# Nanobody variants against a CoA-binding domain-containing protein

The target is a CoA-binding domain-containing protein from Actinomycetota.

Target sequence: MEHISLDPRHQVAESCPAPEIADVPGDDELALALARTSRVAIVGASPNPSRTSYQIAVWLMEHTPYEVYLVNPAAAGEEIQGHGFYDSLADLPVRVDLVDVFRRAEHTPAVAADAVAANAKALWLQLGITNADAMARARAAGMLAVQNRCIKVEYRRLQDRITSFRAL

Starting nanobody, numbered sequentially along the chain: QVQLQESGGGLVQAGGSLRLSCAASGYTSSILITGWYRQAPGKEREFVAAIADSGFTYYADSVKGRFTISRDNAKNTVYLQMNSLKPEDTAVYYCAAVAKIGGILSRYWGQGTQVTVSS

All structures and changes in binding described here are computationally predicted, not measured.

## CDR2 and CDR3 against the target's helices

The Y58F replacement in CDR2 is strongly disfavored by the calculation. In the starting design, Y58 rests against target L32 and F165, but with phenylalanine the nanobody cannot be placed reliably. Only the hydroxyl is removed, which suggests that the ring's polar tip matters, although the starting contacts do not show why.

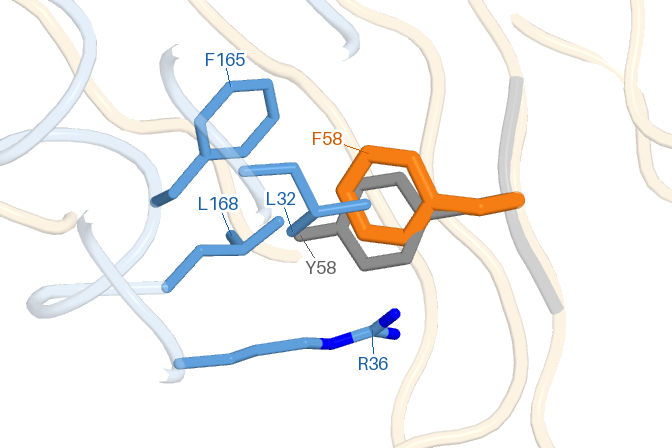
Y58F laid onto the earlier design's pose, with the old side chain in gray, the new one in orange and target L32, R36, F165 and L168 in blue. These views use one predicted model apiece and draw its polar contacts as dashes; the text counts only contacts that most of the models share.

With V98I in CDR3, computed binding goes down sharply. Isoleucine touches target S164, A167 and L168, just as valine does. Elsewhere, binder Y58 gains a hydrogen bond to target R36 but leaves target F165, and binder I33 loses target S164. The extra carbon may be enough to unsettle the neighboring packing.

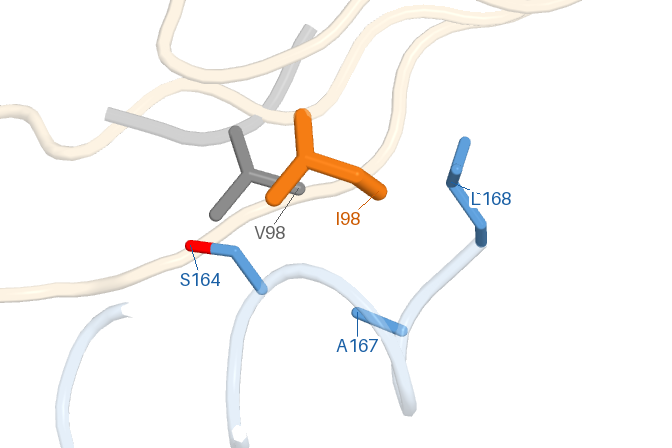
V98I with target S164, A167 and L168.

F56E greatly reduces predicted binding. The binder's F56 ring lies across target D28, E29, L32 and F165, whereas the glutamate mutant has no dependable binding mode. The likely cost is twofold: hydrophobic cover for the leucine and phenylalanine is lost, and a negative charge arrives beside acidic side chains.

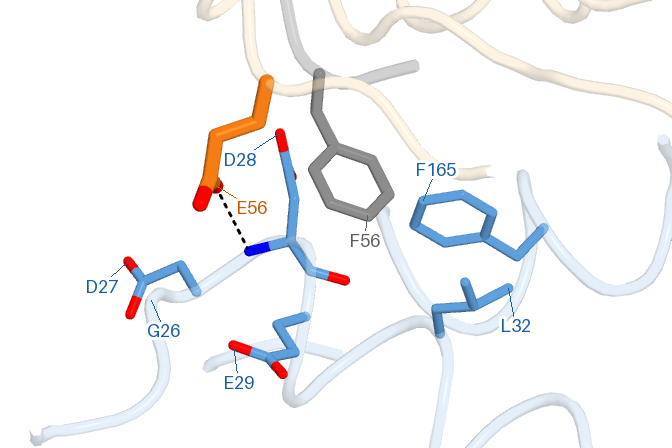
F56E with target D28, E29, L32 and F165 among the surrounding residues.

S54E is predicted to diminish binding severely. Binder S54 hydrogen-bonds to target D28, and with glutamate in its place the model of the complex becomes uncertain. Repulsion between the new carboxylate and that aspartate is a plausible cause.

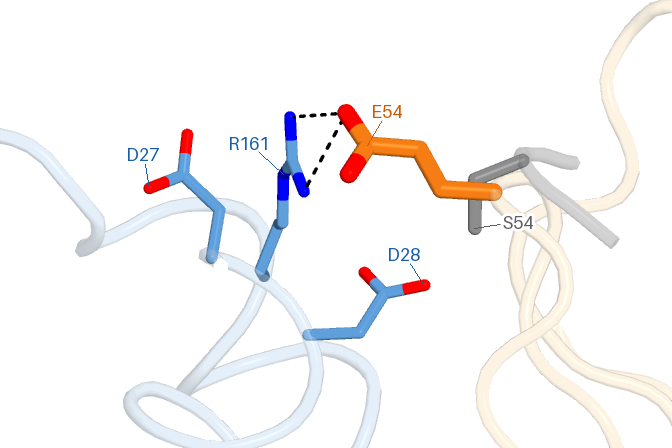
S54E with target D27, D28 and R161.

S54K improves predicted binding and is carried forward as the best design so far. Lysine gives up the hydrogen bond and only grazes target D28, while binder D53 comes close to that same negative residue. These contacts do not account for the gain. Taken with the glutamate mutant, the result suggests that a positive charge suits this acidic neighborhood even without a salt bridge.

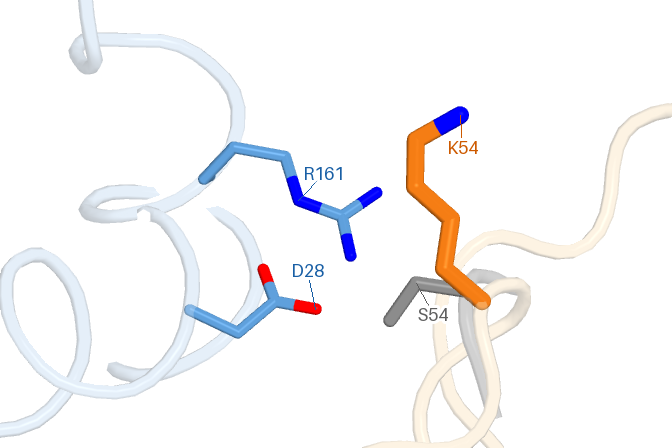
S54K with target D28 and R161.

## CDR3 along the C-terminal helix

Adding L105I to the S54K design makes computed binding go up, and this double mutant becomes the best design so far. Binder L105 leans on target T163; isoleucine keeps that contact and also reaches target D160. Branching closer to the backbone may fit the helix surface better while keeping the same hydrophobic bulk.

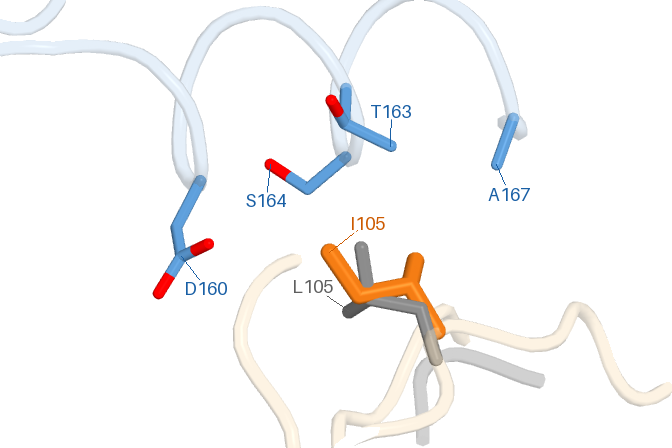
L105I with target D160, T163, S164 and A167.

K100G is expected to hurt binding. Binder K100 lies against target D160 and forms a salt bridge with it, whereas glycine makes no lasting contact with the target. The nanobody shifts, and its I105 also loses target D160. The missing charge pair is the simplest explanation, though a more flexible loop could contribute.

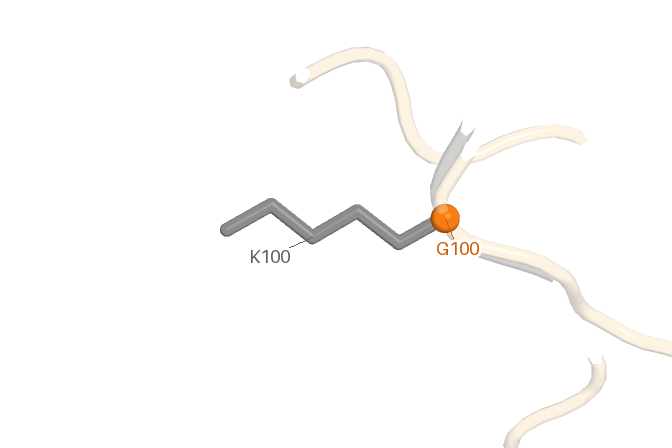
K100G with the old binder laid onto the new pose and no target residue close enough to be drawn.

## CDR2 around target F165

Y58T is disfavored by the calculation. Threonine still meets target L32 but loses the tyrosine's contact with target F165, presumably because it is too short. Neither threonine nor phenylalanine substitutes for tyrosine, so the position seems to prefer ring and hydroxyl together. The contacts leave unexplained why the loss is milder here, and the two mutants have different parent designs.

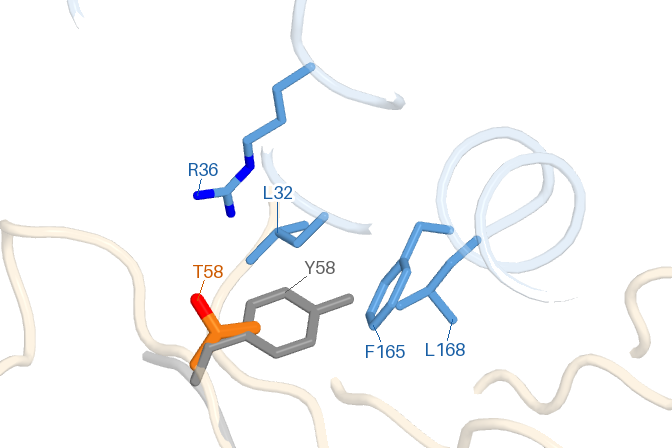
Y58T with target L32, R36, F165 and L168.

Predicted binding is reduced by A52L. Binder A52 only brushes target D28 and R161, while leucine packs against target D28 and F165. In exchange, binder D53 loses its salt bridge to target R161, binder L32 leaves target S164, and binder K100 stops packing against target D160. Filling this space appears to cost more elsewhere than it gains locally.

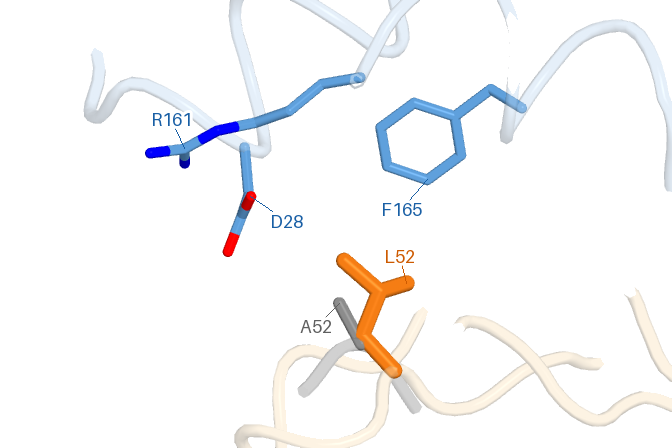
A52L with target D28, R161 and F165.

For F56K, computed binding falls steeply. The ring's packing against target D28, E29, L32 and F165 gives way to a complex that cannot be modelled with confidence. Lysine could in principle complement the acidic residues, but both charges fare badly at this position, which points to the flat hydrophobic ring as the important feature.

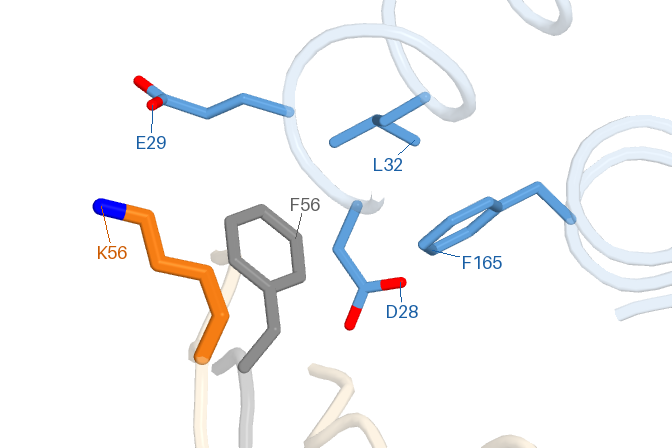
F56K with target D28, E29, L32 and F165.

A52E is strongly disfavored by the calculation. Alanine sits at the edge of contact with target D28 and R161, and the glutamate mutant yields no trustworthy placement. Any attraction to the arginine is probably outweighed by added bulk and by a negative charge near target D28 and binder D53.

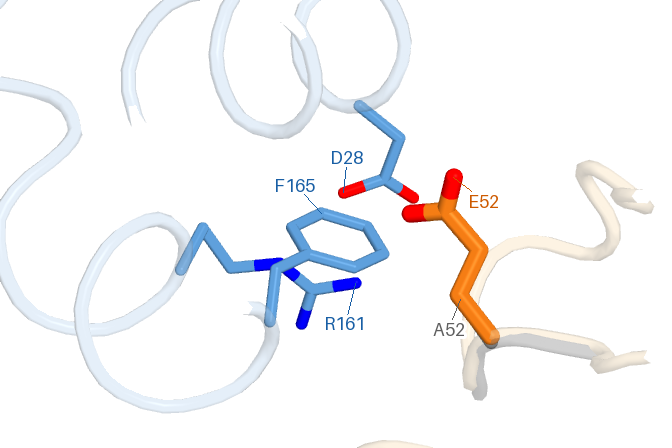
A52E laid onto the earlier design's pose, with target D28, R161 and F165.

## The base of CDR3 and the target's C terminus

A96L is predicted to diminish binding. Alanine makes only glancing contact with target L168, the last residue of the chain, and leucine packs against it, as binder A50 now does too. However, binder V98 loses that residue, and binder R107 loses its hydrogen bond to the L168 backbone while gaining packing on target A167. Binder Y58 also leaves target F165, and binder K54 approaches the like-charged target R161. The larger side chain seems to disturb how the helix end is seated.

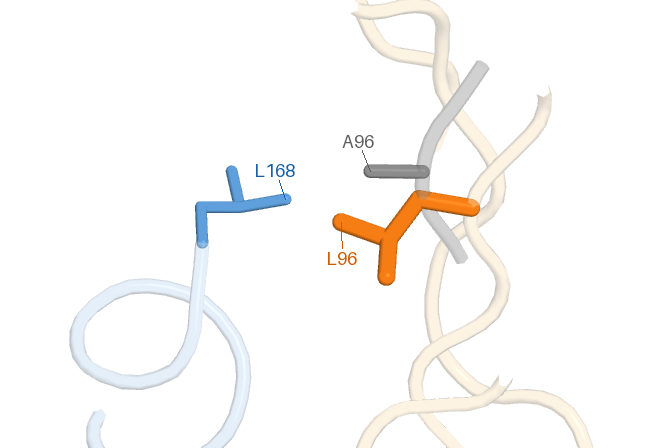
A96L with target L168.

With R107Y, predicted binding is greatly reduced. Binder R107 hydrogen-bonds to the backbone of target A167 and L168 and lies against L168; tyrosine instead rests on target S164 and A167 without those bonds. The nanobody moves, picking up contacts with target D28, L32 and R36, while its own L32 and I33 lose target S164 and its D53 loses the salt bridge to target R161. Arginine probably helps fix the orientation by holding the end of the helix.

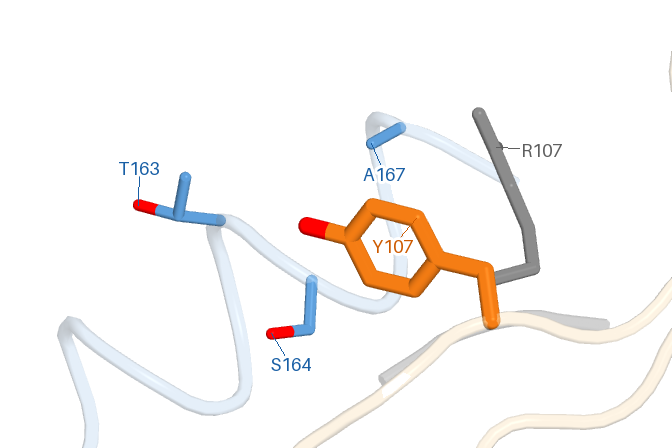
R107Y with the old binder laid onto the new pose, showing target T163, S164 and A167.

## CDR1 and CDR2 near target R161

L32K in the binder's CDR1 is predicted to boost binding, and it joins S54K and L105I in the best design so far. The leucine packs against target S164, whereas lysine only skims target R161 and S164. Binder K100 and I105 also stop packing against target D160, though the K100 salt bridge remains. The contacts do not explain the improvement; lysine may simply suit a partly exposed position better.

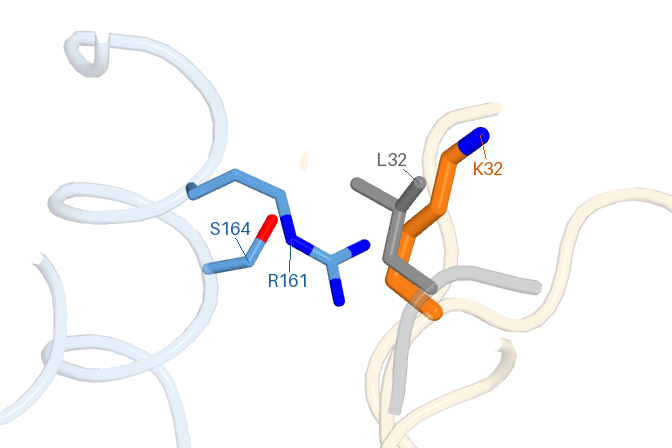
Binder L32K with target R161 and S164.

A52H sends computed binding sharply down. In the best design so far, alanine lightly touches target D28, R161 and F165. Histidine settles against F165, but the salt bridge between binder D53 and target R161 disappears, as it does with leucine. Hydrophobic, acidic and aromatic replacements all lose ground here, so size is the likely common problem.

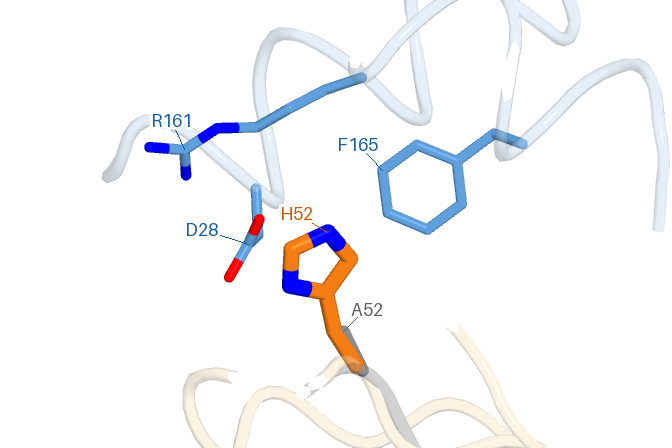
A52H with target D28, R161 and F165.

## The surface around target L168

R107M is expected to hurt binding badly. Methionine preserves the packing against target L168 but cannot donate arginine's hydrogen bond to its backbone. Elsewhere, binder K100 regains packing on target D160, and binder D53 moves near the like-charged target D28. Together with the tyrosine mutant, this suggests that the chain end needs arginine's positive, hydrogen-bonding tip as well as its length.

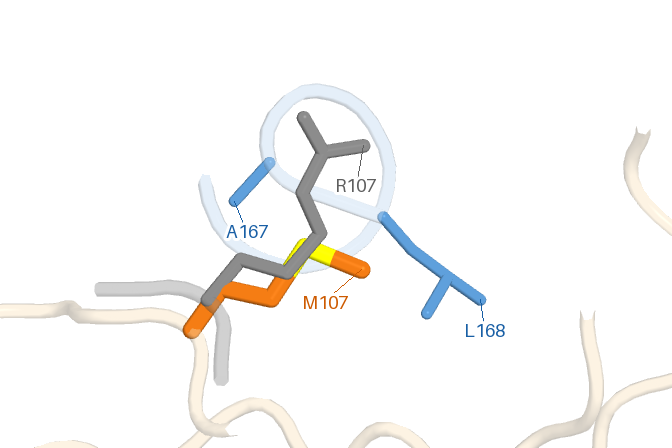
R107M with target A167 and L168.

V98I, now made in the design carrying L32K, S54K and L105I, reduces predicted binding. The side chain again keeps its contacts with target S164, A167 and L168. Binder F47 and A50 gain contact with target L168, but binder R107 loses its hydrogen bond to that residue's backbone. In both backgrounds isoleucine alters its neighbors' contacts, consistent with a space that valine already fills.

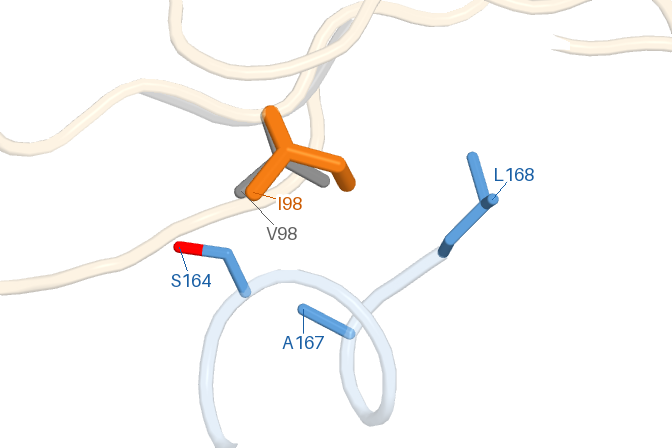
V98I with target S164, A167 and L168.

The calculation strongly disfavors G35R in CDR1. Binder G35 is just within reach of target L168, and the arginine mutant has no well-defined position on the target. The absence of a side chain probably leaves room for the target's terminal leucine, which arginine would crowd out.

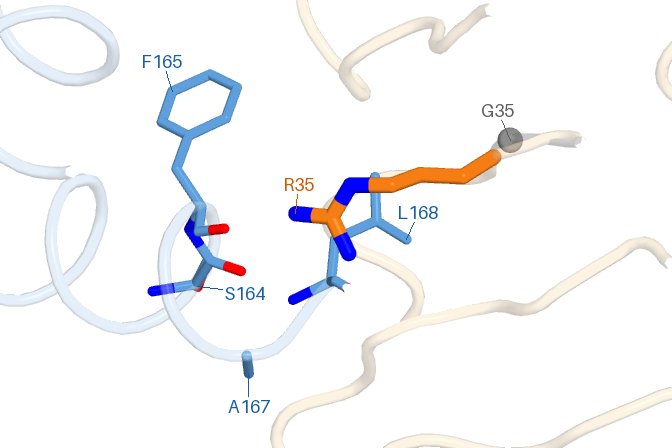
G35R laid onto the earlier design's pose, with target S164, F165, A167 and L168.

## The whole interface

The best design overall carries L32K, S54K and L105I. Its predicted binding is much improved over the start, and its interface is modelled with confidence.

Final nanobody: QVQLQESGGGLVQAGGSLRLSCAASGYTSSIKITGWYRQAPGKEREFVAAIADKGFTYYADSVKGRFTISRDNAKNTVYLQMNSLKPEDTAVYYCAAVAKIGGIISRYWGQGTQVTVSS

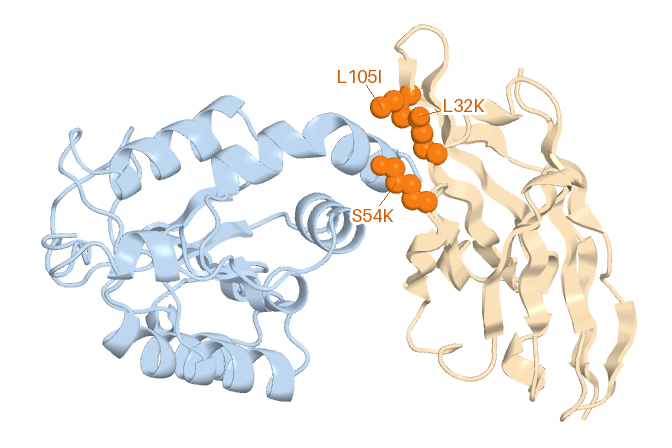
The whole final complex, with the target in pale blue, the binder in pale orange and the side chains that differ from the start as orange spheres.

The predictions favor a binder that holds the target's C-terminal helix and the leucine just beyond it. Binder I33 and V98 supply compact hydrophobic packing across target S164, F165, A167 and L168, while binder Y37 and R107 both pack against L168 and hydrogen-bond to its backbone. Binder D53 and K100 form salt bridges with target R161 and D160, respectively. The roles of binder I33, Y37 and D53 rest on modelled contacts alone, since none is replaced here.

In CDR2, the calculation prefers aromatic side chains over target L32 and F165: phenylalanine at 56, and tyrosine at 58, which also reaches target R36 in the final model. Around the edges it favors lysine at binder position 54 near target D28, lysine at binder position 32, and isoleucine at 105 against target T163.

The predictions argue against enlarging binder G35, A52, A96 or V98, putting either charge at 56, placing an acid at 54, or removing the positive side chains at 100 and 107. A larger residue often adds a local contact against this target, yet computed binding still falls when an existing salt bridge or backbone hydrogen bond is lost in the exchange.